# Substitutions in a minibinder against ribosomal protein uL6

An arginine near the C-terminus of large ribosomal subunit protein uL6 stood out in this site. Its backbone paired with the first strand of a 68-residue minibinder, while its side chain lay among acidic and aromatic residues of the binder's helix.

Target sequence: MSRIAKAPISVPAGVEVTLKGQEITVKGKNGELTRTINNAVEVKVEENVITTLPREGVTDAWAQAGTARALINNMIVGTHEGYEKKLQLVGVGYRAAAKGKTLDLTLGFSHPVHFAVPEGITIETPSQTEVLVKGVDKQLVGQTAANIRAYRKPEPYKGKGVRYSDENVRRKEAKKK

Starting binder: DENAPLFYEVSAYLDEDKGVYEAHGYLDNEEGEFLAYLGSQDYKVDDYDSIEEAFDEMFDYLDAMFGQ

In silico complex, binder last:
Amino acid sequence: MSRIAKAPISVPAGVEVTLKGQEITVKGKNGELTRTINNAVEVKVEENVITTLPREGVTDAWAQAGTARALINNMIVGTHEGYEKKLQLVGVGYRAAAKGKTLDLTLGFSHPVHFAVPEGITIETPSQTEVLVKGVDKQLVGQTAANIRAYRKPEPYKGKGVRYSDENVRRKEAKKK
Amino acid sequence: DENAPLFYEVSAYLDEDKGVYEAHGYLDNEEGEFLAYLGSQDYKVDDYDSIEEAFDEMFDYLDAMFGQ
Repeated sequence: MSRIAKAPISVPAGVEVTLKGQEITVKGKNGELTRTINNAVEVKVEENVITTLPREGVTDAWAQAGTARALINNMIVGTHEGYEKKLQLVGVGYRAAAKGKTLDLTLGFSHPVHFAVPEGITIETPSQTEVLVKGVDKQLVGQTAANIRAYRKPEPYKGKGVRYSDENVRRKEAKKK
Repeated sequence: DENAPLFYEVSAYLDEDKGVYEAHGYLDNEEGEFLAYLGSQDYKVDDYDSIEEAFDEMFDYLDAMFGQ
């Protein structure tokens, strides 16, 4: 059994949660998120507590309940506090400049990279070698950071590239069926 | 290409303020090129002996969510 599925979620002050069927909306000071919860999962919102429970007779319902709990918790944290991800540019002449709706990157290519900032994301450059990706949607923040990192992934032995601060990387071969 | 092997990549770090290992999952091709972002999971530092255990948990999560 997933322990995540059994732990109730406390809703902090300033966050409003609305449930319509399987559609949950979470509003906080940083914004609003809406998601549809897998039908295998029953969501209960009572006062300031949210519980995810597997529906009977559904295969993998406990795993789905755990996933839904994690998603809802991420929505609460994102709308309440926000998410951010910090990237570092490591390399001679590598530079970043946030220009509102674009992020301009110099990464040793023949041309600068002009990255379009997605809706719901704010990008800041605290220095020429630091990029801060901010938003309420944890998945979108992570996706945006991953897309930026992908322009010049860090070299395994020299650390040169675009990377998360203090990141460690480990790989595993995926099996095809 | 459905016959080419695909690889999970996990990147993780310690978030001291939240007390978690924050792990990120990626799908790469055999050349190591980024194909897709698979999301992130937080693993409480108090529940694991090391970041290596958080890596193991994240790979298990990716296999459960995106594998067979």

That arginine was R170, and like every target residue named here it is numbered 85 or above. All structures and binding effects were computed, so they are presumably reasonable estimates rather than measurements. Each step began from the parent, the best design up to that point.

## F7Y and Y26W

With F7Y and Y26W, the binder was predicted to bind less tightly. In the parent, F7 rested against target E173, while Y26 contacted A146 and hydrogen-bonded to Y164. The variant could not be placed reliably, so neither enlarged side chain could be singled out.

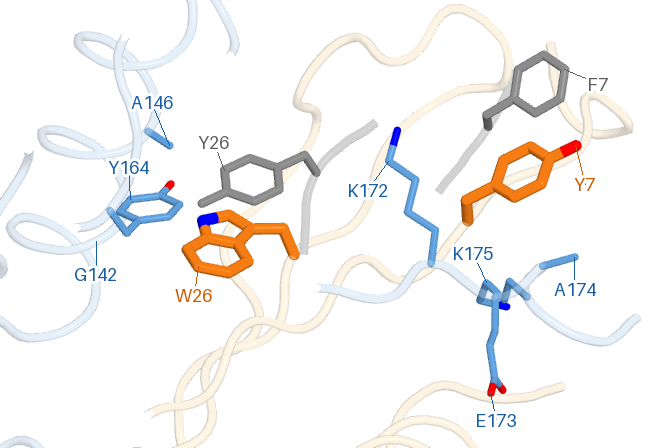
Y26W and F7Y near target A146, Y164 and E173, with old side chains gray, new ones orange and target residues blue. Here and below, any dashes link polar atoms that lie close in one sampled model; the description keeps to bonds found in a majority of the models.

## Y37M and S40M

As long as it carried Y37M and S40M, the binder was expected to underperform the parent. Y37 had covered target Q139, G142, Q143 and A146, and S40 had grazed K138. The new arrangement was uncertain, but a flat ring may suit that helical surface better than a flexible methionine.

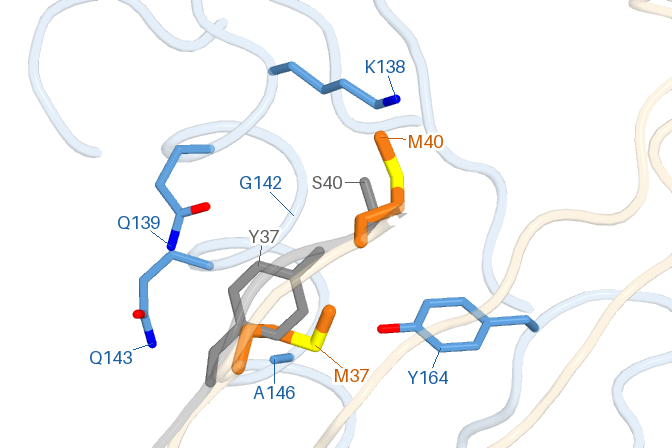
Y37M and S40M, overlaid on the parent's pose, near target K138, Q139, G142 and Q143.

## Y37P and D56E

Modelling suggested that Y37P with D56E hindered recognition of the target. The pair removed the same ring and lengthened an acid that had formed a salt bridge with target R170. No dependable complex emerged, although proline, lacking an amide hydrogen, could have disturbed the binder's third strand.

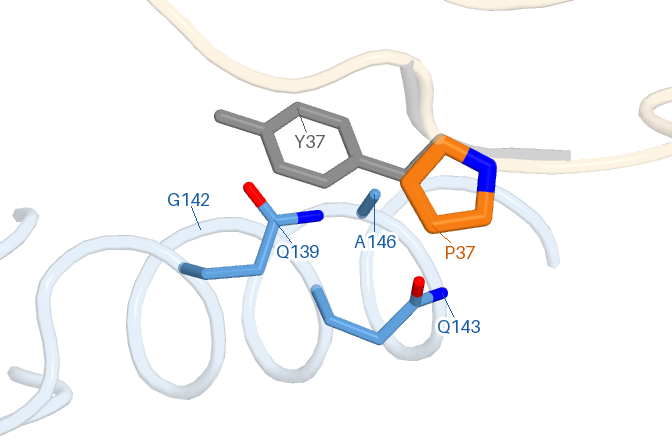
Y37P, overlaid on the parent's pose, beside target Q139, G142, Q143 and A146.

## F34W and F55W

The F34W and F55W variant's predicted affinity was lower than the parent's. Loop residue F34 had leaned on target A146 and A150, and helix residue F55 on N168, V169 and R170. The indoles may have been too bulky, but the variant's placement was too uncertain to tell.

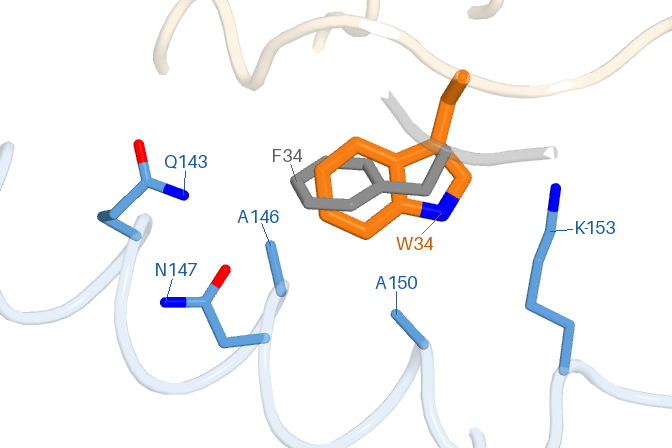
F34W near target A146, N147 and A150.

## A12M and G25A

Introduced together, A12M and G25A were a setback for predicted binding. A12 had paired with target N168 through its backbone, whereas G25, in the second strand, made no lasting target contact. With no trustworthy structure for the variant, the contacts left the loss unexplained.

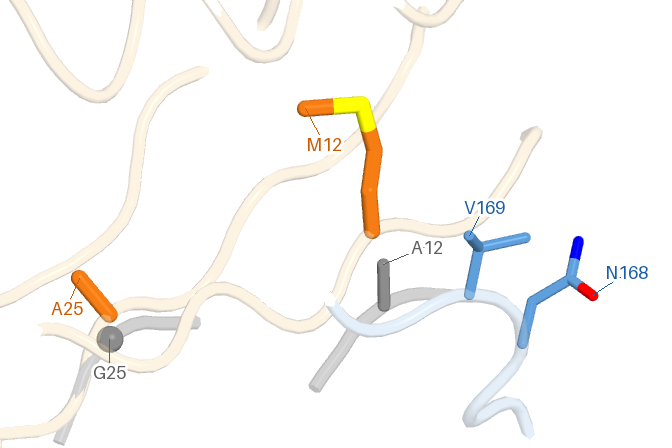
A12M and G25A, with target N168 and V169.

## N3M and Y26A

With N3M and Y26A, the modelled binder appeared to bind about as tightly, and the starting design remained the parent. Loop position 3 had no stable target contact either way. Alanine gave up the tyrosine's contacts with target A146 and Y164, suggesting that this ring was dispensable in that setting.

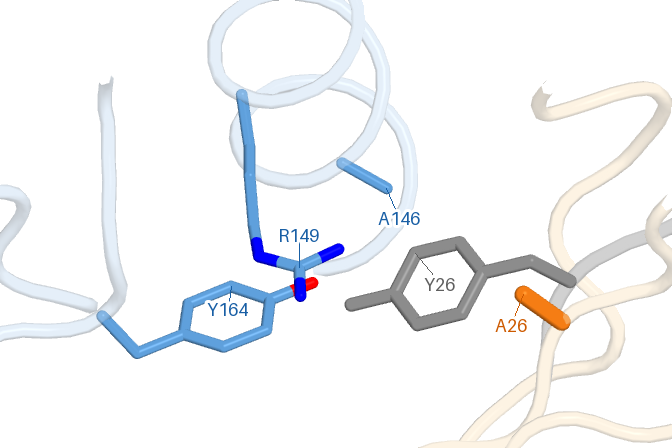
Y26A facing target A146, R149 and Y164.

## Y26M and S40D

Carrying Y26M and S40D, the binder was expected to outbind the parent by a wide margin, and both were kept. M26 only brushed target R149, but D40, in the third strand, formed salt bridges with K85 and K138. The binder's N-terminal segment also gained contacts with target K172, E173 and K176. Charge pairing seemed the likelier cause, although neither substitution was tested alone.

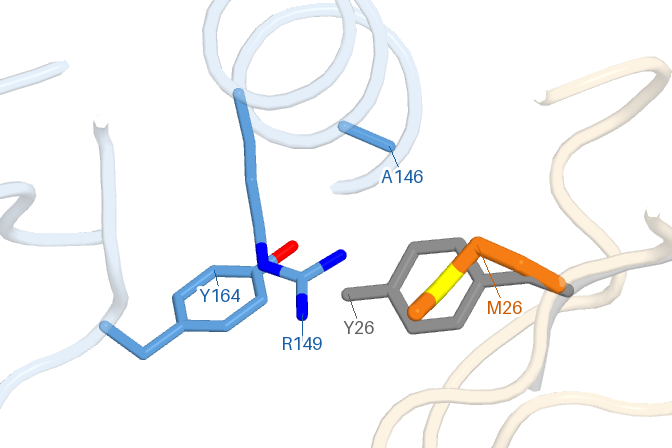
Y26M beside target A146, R149 and Y164.

## E9L and Y13A

Modelling suggested that E9L with Y13A left recognition about the same, so the parent stayed. In the first strand, leucine retained contact with target V169 but lost the salt bridges to R149 and K153. Position 13 traded target Y164 for D166, and the A12 backbone gained a hydrogen bond to N168, perhaps offsetting the losses.

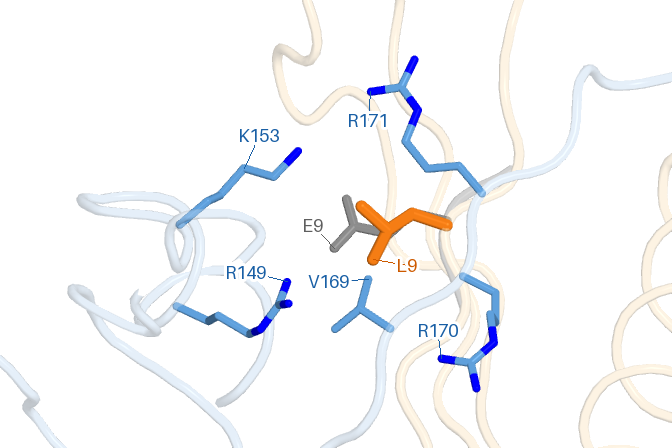
E9L among target R149, K153, V169 and R171.

## V10T and E22I

The V10T and E22I variant's computed affinity was far lower than the parent's. V10 had paired with the backbone of target R170, and E22 had formed a salt bridge with K85. No convincing binding mode remained. Isoleucine removed that charge and threonine made a strand position more polar, and either might have mattered.

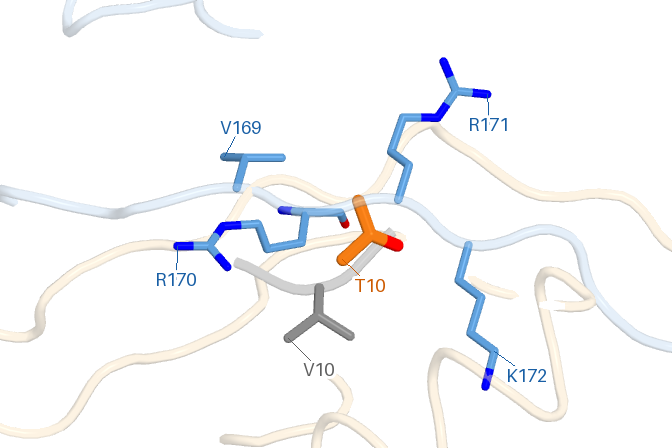
V10T, overlaid on the parent's pose, alongside target V169 to K172.

## H24N and Y48E

Introduced into this binder, H24N and Y48E improved predicted binding and were carried forward. Like histidine, N24 hydrogen-bonded to target K85 and lay against Y164, while loop position 48 had no persistent target contact. Binder Y13, E22 and I51 gained contacts with target E167, K85 and N168, respectively. A smaller residue at 24 may have let its neighbours settle, or the added negative charge may have suited this basic target.

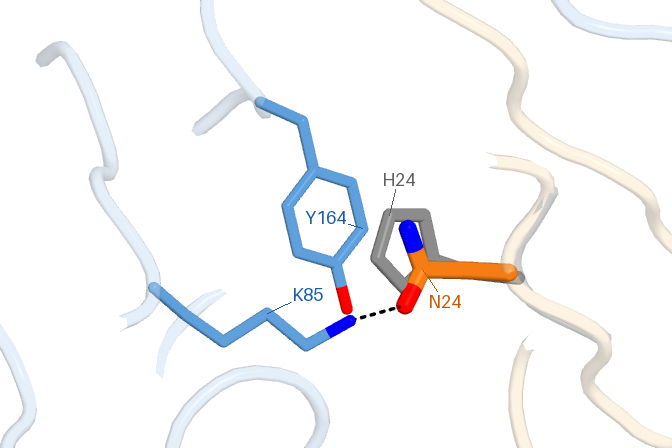
H24N next to target K85 and Y164.

## L6Y and N24Y

With L6Y and N24Y, the binder was predicted to hold the target less tightly. Position 6 kept its backbone bond to target A174, and Y24 still hydrogen-bonded to K85. Although F34 gained target N147, Y13 lost Y164 and E167, and E22 no longer pressed against K85. The larger ring at 24 may have crowded these neighbours.

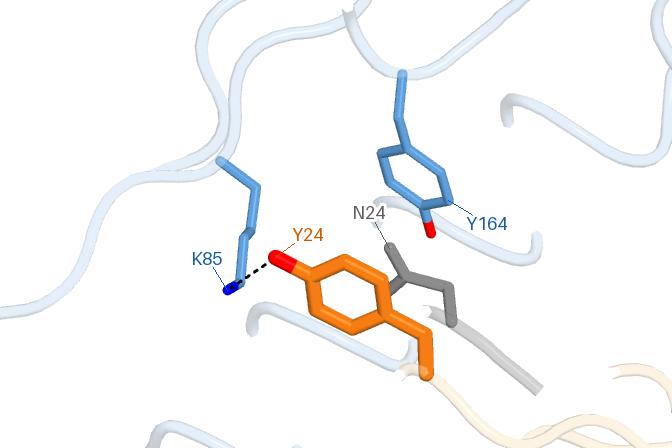
N24Y next to target K85 and Y164.

## S11N and D28E

As long as S11N and D28E were included, predicted binding fell far below the parent's. N11 lost serine's hydrogen bond to target E167, and E28 kept its salt bridge with K153 but exchanged R171 for K172. Binder L6 switched backbone partners from A174 to K175, suggesting that one or both longer side chains had disturbed the alignment of the chains.

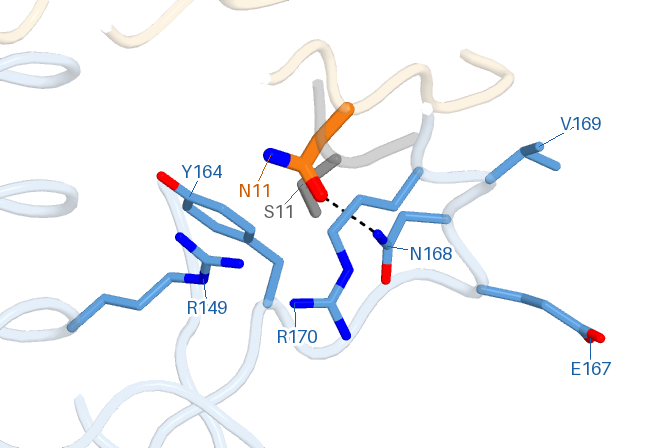
S11N near target Y164, E167 and R170.

## E22D and M26Y

Modelling suggested that E22D with M26Y enhanced recognition, and this variant became the parent. The shorter D22 preserved the salt bridge to target K85, while the restored tyrosine lay against A146 and R149, where methionine had made only glancing contact. Fuller coverage of the helix may have outweighed the lost contacts of binder S11 with Y164 and I51 with N168, though D22 could also have contributed.

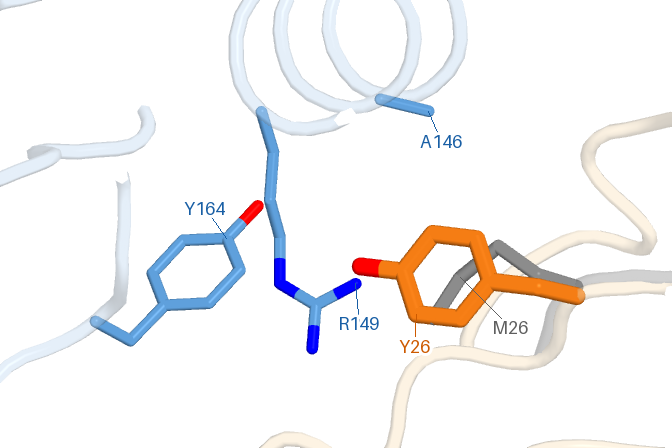
M26Y facing target A146, R149 and Y164.

## E30P and F59M

The E30P and F59M variant's predicted affinity was about the same as the parent's, and neither substitution was kept. Proline lost only a faint loop contact with target R171. Methionine lay along R170, R171 and K172 as phenylalanine had, so either seemed able to cover their aliphatic portions.

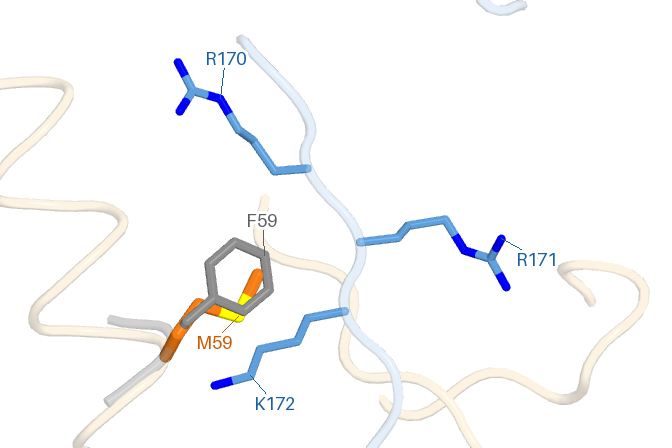
F59M against target R170, R171 and K172.

## E9Q and F55W

Introduced into the parent, E9Q and F55W set back predicted binding. Glutamine replaced the salt bridges to target R149 and K153 with a hydrogen bond to R149, while W55 still contacted N168 and R170. Binder D28 lost its bridge to R171, and Q68 reached target K177. Since the E9L variant had tolerated losing the same charge, that loss alone was a doubtful explanation.

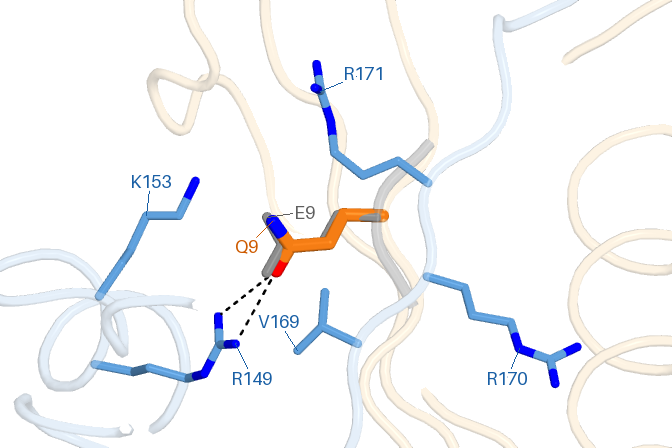
E9Q among target R149, K153, V169 and R171.

## Y26E and Y37T

With Y26E and Y37T, the binder was predicted to bind far less tightly. Together the tyrosines had covered the target helix from Q139 to R149. The variant had no reliable placement, plausibly because an acid and a short threonine could not replace that broad aromatic surface.

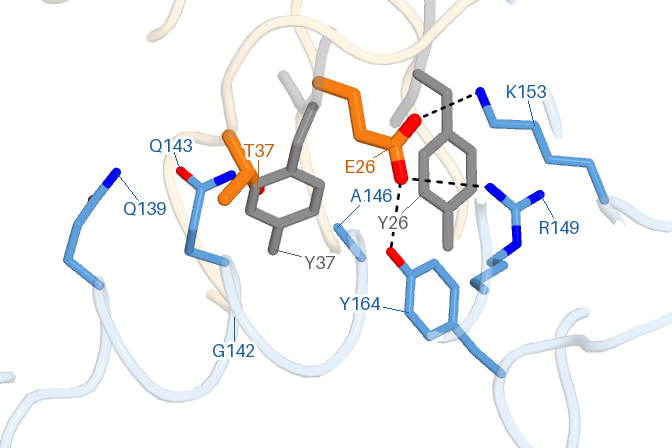
Y37T and Y26E near target Q139, G142, Q143, A146 and R149.

## The design with E22D, H24N, S40D and Y48E

The best design came from the E22D and M26Y step and was predicted to bind far better than the start. It carried E22D, H24N, S40D and Y48E, with position 26 back at tyrosine.

Final binder: DENAPLFYEVSAYLDEDKGVYDANGYLDNEEGEFLAYLGDQDYKVDDEDSIEEAFDEMFDYLDAMFGQ

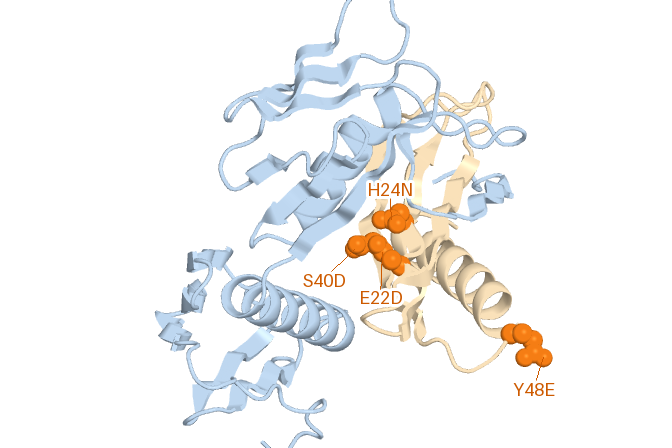
The final complex, with the target pale blue, the binder pale orange and side chains that differ from the start as orange spheres.

## What this target wants from a binder

The predictions favored backbone pairing of binder positions 6, 8, 10 and 12 with target A174, K172, R170 and N168, surrounded by acidic side chains. Binder D22 and D40 met K85, D40 also met K138, and D28 bridged K153 and R171. Binder E52 and D63 paired with R170 and K172, whereas the charge on E9 seemed less essential.

They also favored aromatic cover for the target helix from Y37 and F34, with Y26 apparently depending on context. Along the target strand, they preferred phenylalanine at binder position 55 and accepted phenylalanine or methionine at 59. Compact polar residues suited positions 11 and 24.

They disfavored variants that replaced Y37, introduced tryptophan at 26, 34 or 55, enlarged positions 11, 24 or 28, or combined a polar residue at 10 with loss of the acid at 22. Because every substitution came with a partner, each single-position preference remained an inference.